The target was a DinB-like domain-containing protein from Pseudofrankia, and the sequence used may represent just one of its domains.

Target sequence: MFPDQAAQPTPSGETQARLMAELNSVRADFHELVATIREKDWERRPPGSEWTVRQIMYHLAMGQELFASGLGGARRSLSFTPPVTVGNRINNVMTVWGARRADGASIRRKFDRGHHRLASILSTVQAEEWGNRGVQNFRGRETVESTYGVVRAHFEEHAADVRVVLAEH

The binding site was largely helical. On the target, I90, V93, M94 and W97 formed a hydrophobic face, a loop from S77 to F80 offered backbone groups and nonpolar side chains, and R76, R89, K110, R113 and R117 supplied positive charge, with the acidic E65 among them. The binder was a minibinder of 71 residues and four helices.

Starting binder sequence: DDEEIIRLLKSYARIAKEMVDRVREEGKIEDPTPDDVYDYFVENRPGFDPKDPVYEQIFSYGLDDLLAFLP

Backbone model:
Amino acid sequence: MFPDQAAQPTPSGETQARLMAELNSVRADFHELVATIREKDWERRPPGSEWTVRQIMYHLAMGQELFASGLGGARRSLSFTPPVTVGNRINNVMTVWGARRADGASIRRKFDRGHHRLASILSTVQAEEWGNRGVQNFRGRETVESTYGVVRAHFEEHAADVRVVLAEH
Amino acid sequence: DDEEIIRLLKSYARIAKEMVDRVREEGKIEDPTPDDVYDYFVENRPGFDPKDPVYEQIFSYGLDDLLAFLP
């Protein structure tokens, strides 16, 4: 009994459940935010932002898939990590290009596609993977565990800009 | 410069589409994820090199993000 207890039972299990609840909460908050965007607001630009509301919401959806791809790559020892400035330009090109034909419905579906990948990975992650610092993405270097925290932070950073526009009318 | 990035992403999108089409036809997965595509090619395509920089980059993106660069 005690030798197994001395190895600390599954912090990843409790962490997994907490992160899954947070992931689902981010999804709910994302969909609620999309629902509050009026037709006239989609093409407005938050102060200081290079993107319209449409582009920001598309970027949030794209981010879910990028985070999932980064985790998948790390599990397979793939390590494409461009310099930060190049990665930012790629992100901008992909955002501007992809948002051109996006609407609320397609953005919701895209976000959910990335969400389901993130949830699936989280449900299958092994204990030895949690501390793996090899997860590379356009935001820099993360562990498997900390990447799920970045999901909430990424949403809040961009959602704040959108909410400024919505508060202005 | 952004034109160069767009050309590169279009070339990756063409490759990604061919890979997706192969997985749908031979692997019988109607809507494959990037992970499905990676796994299919590693298991079923002799000579596929997953460490090739082109494939590493393709698998770093969402498939629909890349495929949006096709007409």
């Amino acid at each position: 009994m005690f030798p197994d207890q001395a190895a600390q039972p599954t912090p990843s299990g409790e962490t997994q459940a907490r992160l899954m609840a947070e992931l689902n909460s981010v999804r709910a908050d994302f969909h609620e935010l999309v629902a509050t965007i009026r037709e006239k607001d989609w093409e407005r630009r938050p102060p200081g932002s290079e993107w319209t509301v449409r582009q920001i919401m598309y970027h949030l959806a794209m981010g879910q898939e990028l985070f999932a791809s980064g985790l998948g790559g790390a599990r397979r020892s793939l390590s494409f990590t461009p310099p930060v400035t190049v990665g930012n330009r790629i992100n901008n090109v992909m955002t501007v290009w992809g948002a051109r034909r996006a609407d609320g419905a397609s953005i919701r579906r895209k976000f959910d596609r990335g969400h389901h990948r993130l949830a699936s990975i989280l449900s299958t992650v092994q204990a030895e993977e949690w501390g793996n610092r090899g997860v590379q993405n356009f935001r820099g270097r993360e562990t498997v565990e900390s990447t799920y925290g970045v999901v909430r932070a990424h949403f809040e950073e961009h959602a704040a800009d959108v909410r400024v526009v919505l508060a202005e009318h | 410069d952004d034109e160069e990035i767009i050309r590169l992403l279009k070339s990756y999108a063409r490759i990604a589409k061919e890979m997706v089409d192969r997985v749908r036809e031979e692997g019988k997965i109607e809507d494959p994820t990037p992970d499905d595509v990676y796994d299919y090619f590693v298991e079923n395509r002799p000579g596929f090199d997953p460490k090739d920089p082109v494939y590493e980059q393709i698998f770093s993106y969402g498939l629909d993000d890349l495929l949006a660069f096709l007409p």

All structures and effects on binding described here came from computational prediction, with no laboratory testing. Each variant was built on, and compared with, the best design so far, called the working design. Substitutions always refer to the binder, and target residues are labelled as such.

## Variant 1: K10R/D64A

K10, in helix 1, lay against target W97. D64, in helix 4, formed salt bridges with target K110 and R113 while sitting near target E65. For binding to the target, K10R/D64A was predicted to be strongly detrimental. R10 still met the tryptophan, but A64 hardly reached its neighbours. Lost charge pairing may have contributed, although the bulkier arginine could also have been responsible.

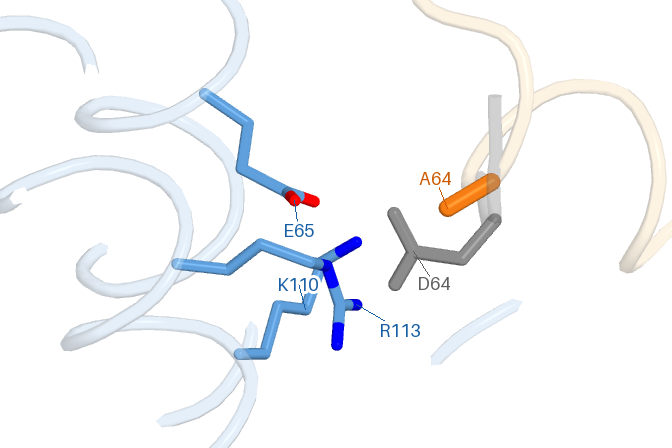
D64A beside target E65, K110 and R113, with the old side chain gray, the new one orange and target residues blue. In every panel, a dashed line is a polar contact in that particular model; only those that persist from model to model count as bonds in the text.

## Variant 2: I5V/D39R

I5, in helix 1, rested on target R89, I90 and V93, and D39, in helix 2, paired with target R76. With I5V/D39R swapped in, the binder ended up much weaker in the prediction. The shorter valine no longer reached target R89, and R39 found no stable partner. Reduced packing and a charge reversal near an arginine were both plausible causes.

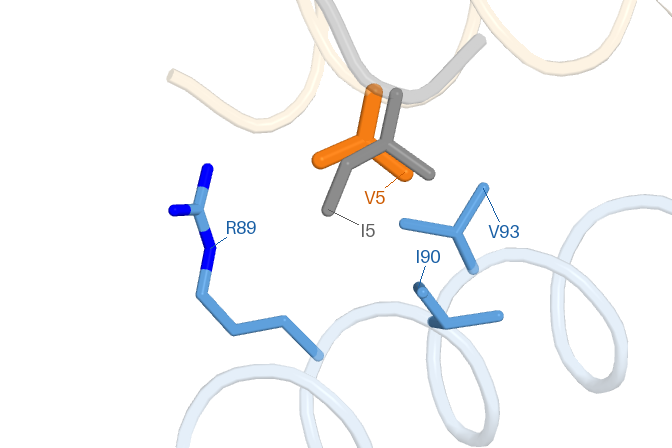
I5V with target R89, I90 and V93.

## Variant 3: I6R/E56D

I6, in helix 1, covered target V93 and W97, while E56, in helix 3, only grazed target L78, S79 and F80. Variant I6R/E56D behaved as a compromised binder in the model. R6 kept the same partners and D56 touched target L78. Elsewhere, binder Y61 lost contact with target S69 and M94, and binder D64 with target K110, so the cost may have been indirect.

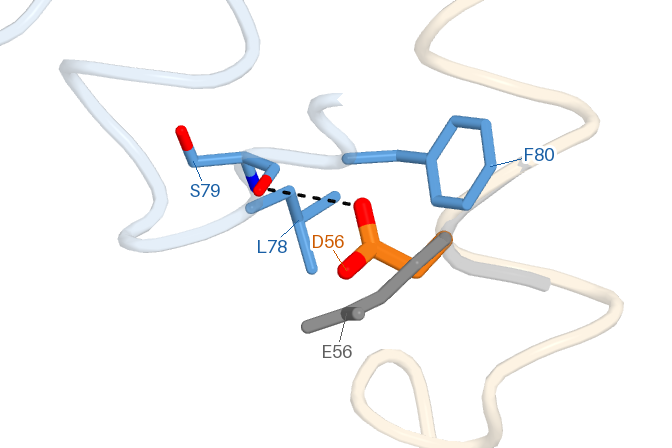
E56D with target L78, S79 and F80.

## Variant 4: I6L/D64P

These substitutions replaced I6, on target V93 and W97, and D64, the partner of target K110 and R113. For binding, I6L/D64P was predicted to be about neutral. Leucine preserved the hydrophobic contacts, while proline gave up the salt bridges and leaned on target E65. Those bridges were apparently dispensable here, so their loss alone was an incomplete explanation for variant 1.

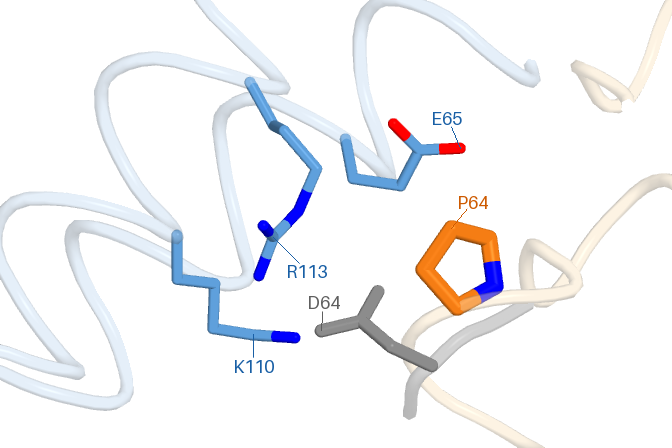
D64P with target E65, K110 and R113.

## Variant 5: D35E/D65N

D35, in helix 2, bridged target R76 and R117. D65, in helix 4, touched target M62 and M94, hydrogen-bonded to target Y58 and paired with target K110, but lay close to the like-charged target E65. Swapping in D35E/D65N gave a stronger predicted binder, which became the working design.

E35 kept the salt bridge to target R117 and lay against target R76. N65 hydrogen-bonded to the target's M62 backbone and K110, and made a backbone hydrogen bond with target E65. Binder F59 and L63 also gained backbone hydrogen bonds. A neutral amide probably relieved repulsion while preserving polar contacts, though neither substitution was tested alone.

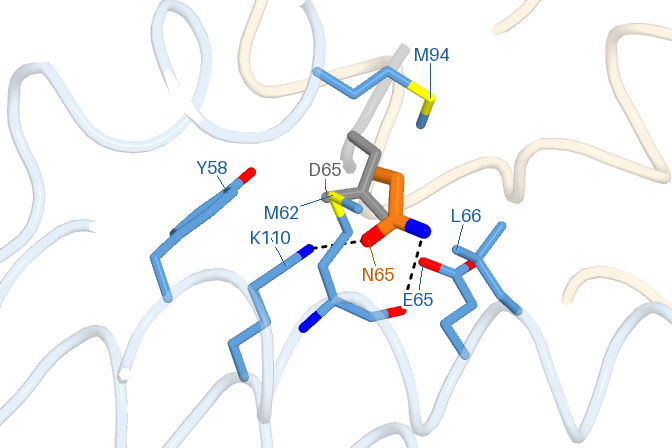
D65N with target Y58, M62, E65, L66, M94 and K110.

## Variant 6: I6K/E56Q

In the new working design, I6 touched target W97 and E56 hydrogen-bonded to the backbone of target S79. Variant I6K/E56Q was modelled as an equivalent binder and was not kept. Lysine still lay on the tryptophan, presumably through its aliphatic stem. Q56 lost the hydrogen bond, which suggested that this bond mattered little.

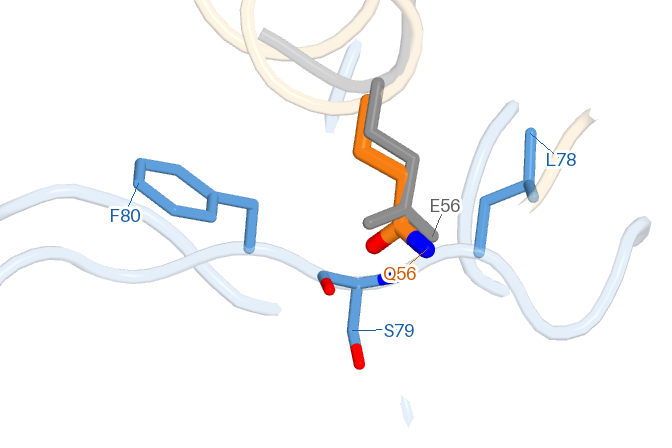
E56Q with target L78, S79 and F80.

## Variant 7: I6Y/K10A

I6 and K10 both rested on target W97. The computed effect of I6Y/K10A on binding was roughly neutral. Y6 maintained contact with the indole ring, whereas A10 had no lasting partner. The long side chain at position 10 seemed unnecessary, at least with an aromatic residue one helical turn away.

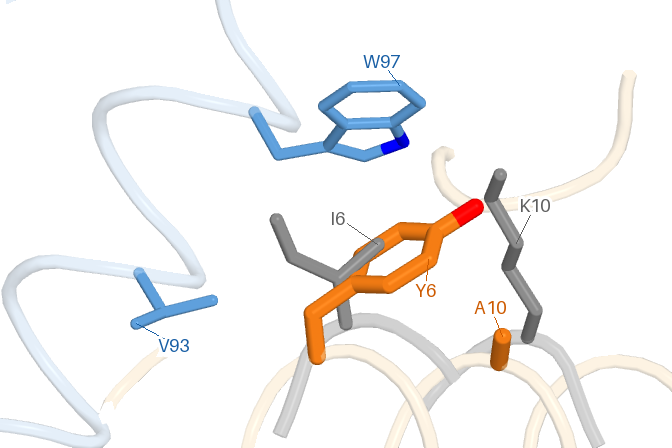
I6Y and K10A with target V93 and W97.

## Variant 8: E35Y/A68S

E35 lay on target R76 and paired with target R117, while A68, in helix 4, made a backbone hydrogen bond to target R100. With E35Y/A68S swapped in, the binder was predicted to be weaker. Y35 moved onto target G72, and S68 only brushed target Y58 and W97. Binder D31 took over the pairing with target R117, but perhaps could not replace an acid at position 35.

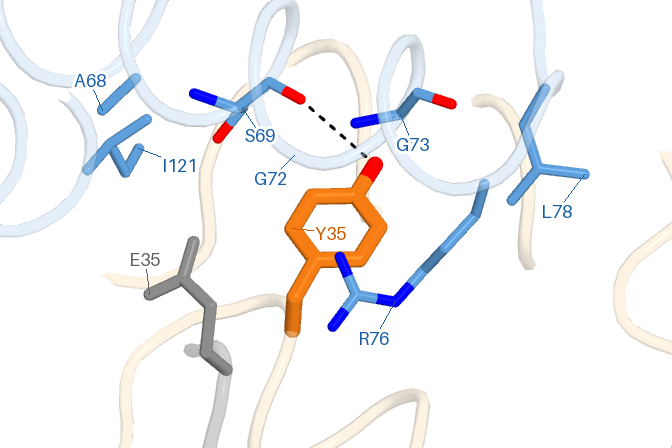
E35Y with target S69, G72, G73, R76, L78 and I121.

## Variant 9: F59Y/Y61L

Both positions were in helix 3. F59 made a backbone hydrogen bond to target S69, and Y61 sat against target F80, I90 and M94. Variant F59Y/Y61L behaved as an improved binder in the prediction and became the working design, retaining D35E/D65N.

Y59 kept the backbone bond, spread across target S69, G72, R76 and L78, and hydrogen-bonded to target R117. It took over the R76 and L78 contacts from binder Y38. L61 stayed on target F80 and M94, while binder P50 and E56 gained packing on the target's loop. The smaller leucine may have let the helix and its tyrosine settle more closely, but the two contributions could not be separated.

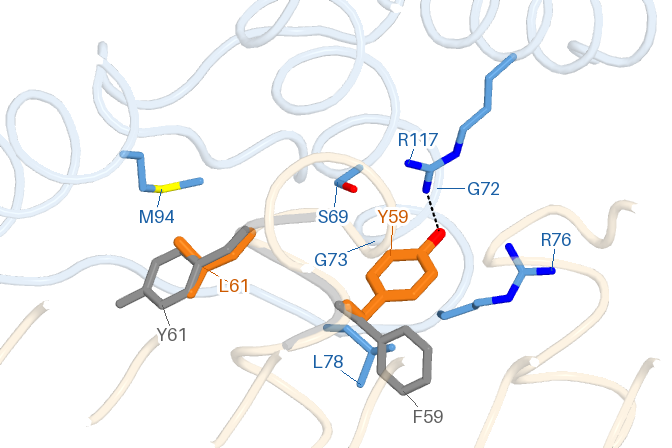
F59Y and Y61L with target S69, G72, G73, R76, L78, M94 and R117.

## Variant 10: E35R/G62S

E35 engaged target R76 and R117, and G62, in the loop before helix 4, scarcely touched target E65 and S69. For binding to the target, E35R/G62S was expected from the model to be highly detrimental. R35 lost the salt bridge and faced target R75 and R76, making repulsion a likely cause. S62 met target E65, and replacing glycine may also have strained the turn.

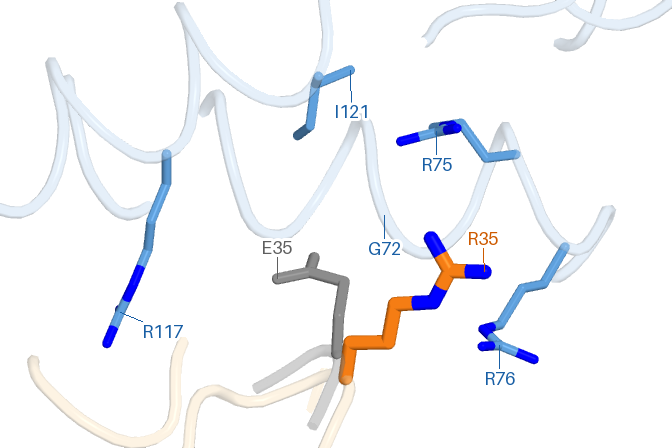
E35R with target G72, R75, R76, R117 and I121.

## Variant 11: E56K/F69L

E56 lay along target L78 and S79, bonding to the latter's backbone, and F69, in helix 4, covered target V93, M94 and W97. Swapping in E56K/F69L left predicted binding much like that of the working design. K56 touched only target L78. L69 remained on target W97 and made backbone hydrogen bonds to it and to target R100. Binder L9 picked up target V93 and M94, possibly compensating for the missing ring.

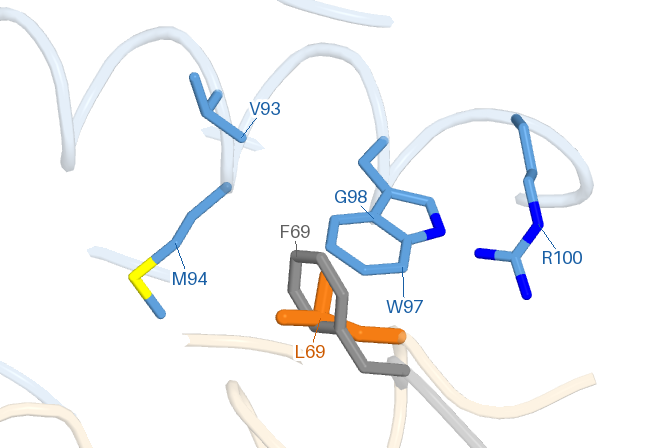
F69L with target V93, M94, W97, G98 and R100.

## Variant 12: D1T/P34A

D1, at the amino terminus, made a backbone hydrogen bond to target R89, and P34, in helix 2, touched target R117. Variant D1T/P34A was computed to bind about as well as the working design. Both new residues barely reached those arginines and other contacts held, suggesting that these were peripheral interactions.

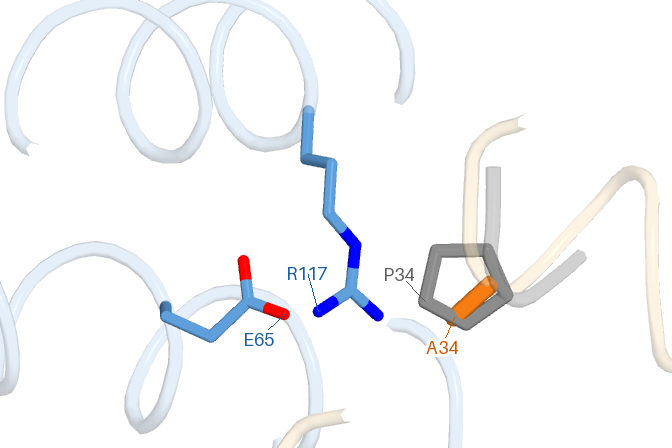
P34A with target E65 and R117.

## Variant 13: Y59Q/F69I

Y59 spanned target S69, G72, R76 and L78 and bonded to target R117, while F69 covered target V93, M94 and W97. For binding, Y59Q/F69I was predicted to be detrimental. Only backbone hydrogen bonds remained at these positions, from Q59 to target S69 and from I69 to target R100. Removing both rings probably sacrificed too much packing.

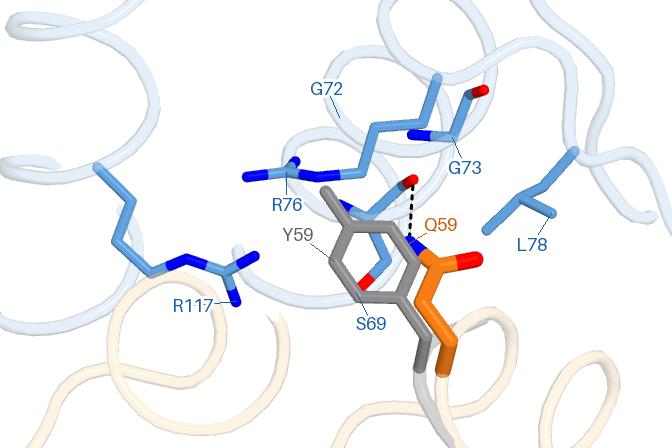
Y59Q with target S69, G72, G73, R76, L78 and R117.

## Variant 14: Q57M/Y59R

Q57, in helix 3, leaned on target F80, and Y59 occupied the surface between target S69 and R117. With Q57M/Y59R swapped in, the modelled binder ended up far weaker. M57 made no persistent contact, R59 kept only the backbone bond to target S69 and packing on target L78, and binder E56 let go of the target's loop. Arginine was probably a poor replacement for a ring in an already positive region.

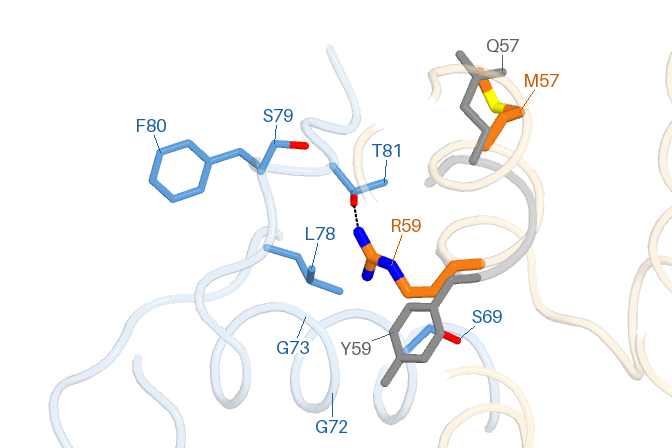
Y59R and Q57M with target S69, G72, G73, L78, S79, F80 and T81.

## Variant 15: E56Y/L61F

E56 contacted target L78 and S79, and L61 sat on target F80 and M94. Variant E56Y/L61F behaved as a poorer binder in the prediction. Y56 kept the packing without the hydrogen bond, and F61 additionally reached target I90. However, binder P50 and K51 came off target L78, and binder Y59 off target R76. The added bulk may have displaced neighbouring contacts.

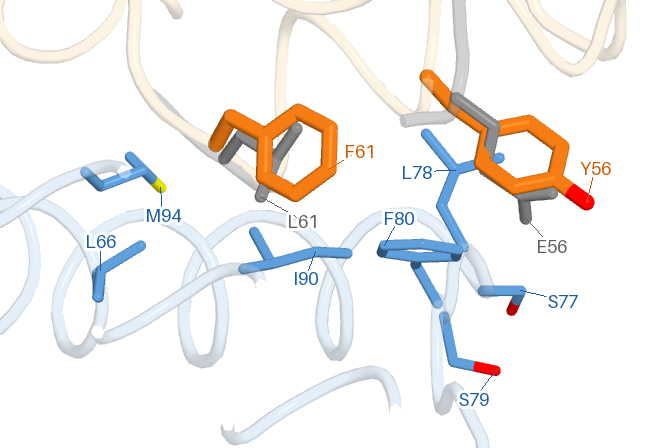
L61F and E56Y with target L66, S77, L78, S79, F80, I90 and M94.

## Variant 16: L9N/A68V

L9, in helix 1, lightly touched target V93 and M94, and A68 made a backbone hydrogen bond to target R100. The predicted effect of L9N/A68V on binding was severely detrimental. N9 barely met target M94, while V68 pressed on target G98 and shifted its backbone bond to target W97. A polar amide beside the hydrophobic face, or a branched residue where alanine had fitted, could have disturbed the packing.

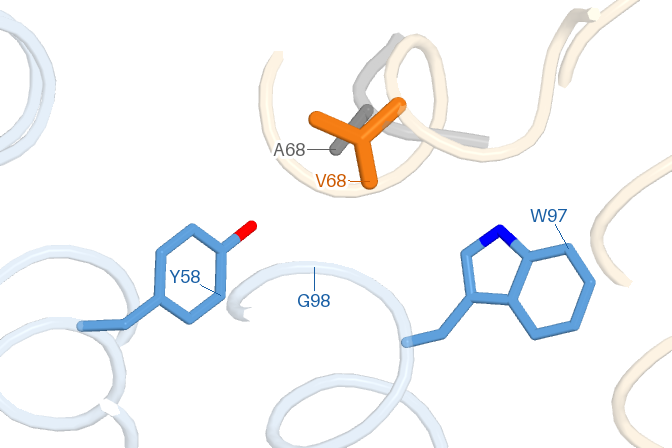
A68V with target Y58, W97 and G98.

## Variant 17: E35Y/P50Y

E35 engaged target R76 and R117, and P50, in the loop before helix 3, rested on target L78. Swapping in E35Y/P50Y produced a much weaker predicted binder. Y35 again moved to target G72, Y50 found no steady partner, and binder K51 and E56 lost their hydrogen bonds to the target's loop. Losing proline's rigidity may have compounded the loss of the acid.

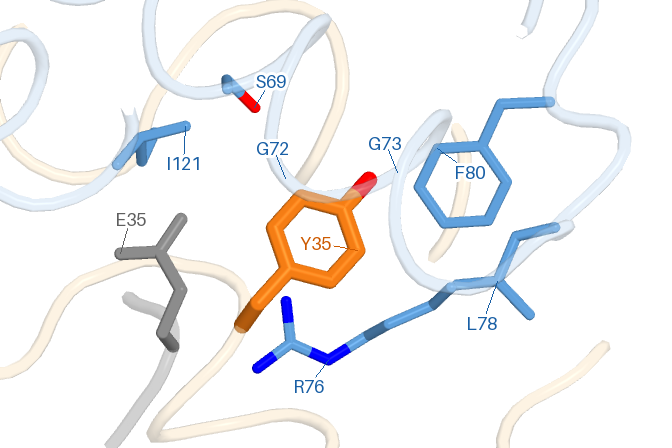
E35Y with target S69, G72, G73, R76, L78, F80 and I121.

## Variant 18: E56V/Y59F

E56 hydrogen-bonded to the backbone of target S79, and Y59 bonded to target R117 while covering target S69, G72, R76 and L78. Variant E56V/Y59F was modelled as equivalent to the working design. V56 still lay on target L78 and S79. F59 retained only the backbone bond to target S69, while binder Y38 returned to target R76. The tyrosine hydroxyl therefore seemed optional, and its extra contacts did not by themselves explain variant 9.

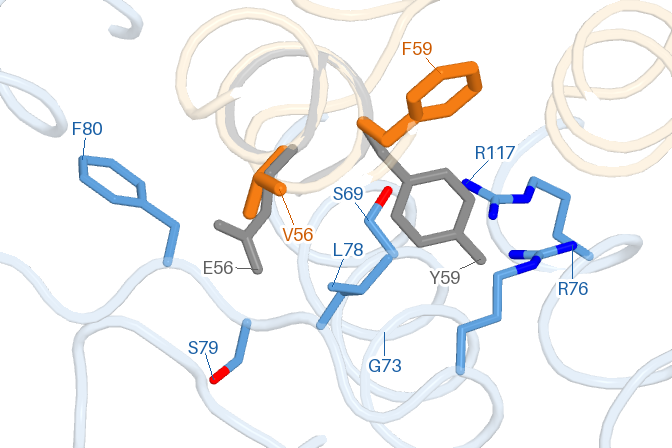
Y59F and E56V with target S69, G73, R76, L78, S79, F80 and R117.

## The final design

The best design overall was variant 9, carrying D35E/F59Y/Y61L/D65N. It was predicted to bind far better than the starting design, and its interface was modelled with confidence.

Final binder sequence: DDEEIIRLLKSYARIAKEMVDRVREEGKIEDPTPEDVYDYFVENRPGFDPKDPVYEQIYSLGLDNLLAFLP

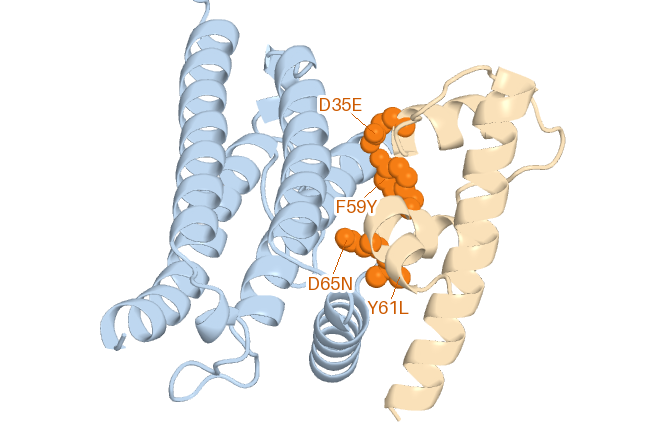
The whole final complex, with the target pale blue, the binder pale orange and side chains that differ from the start as orange spheres.

## What the predictions favored

Against the target's hydrophobic face of I90, V93, M94 and W97, the predictions favored nonpolar packing from binder I5 and from phenylalanine or leucine at 69. Leucine at 61 suited target F80 and M94. Against the target's arginines, they favored acids at binder positions 2, 35 and 39, with the best evidence at 35. Beside target E65, the preferred design had a neutral amide at 65, and between target S69 and L78 it had an aromatic ring at 59, where tyrosine and phenylalanine both served.

Binder positions 1, 6, 10, 34, 56 and 64 each accepted some replacements. The changes to avoid were arginine at 35, 39 or 59, loss of the acid at 35 or the ring at 59, and added bulk at 56 and 61 together. Variants that replaced binder L9, P50, G62 or A68 also fared poorly. Because every variant carried paired substitutions, these preferences for individual positions remained inferences.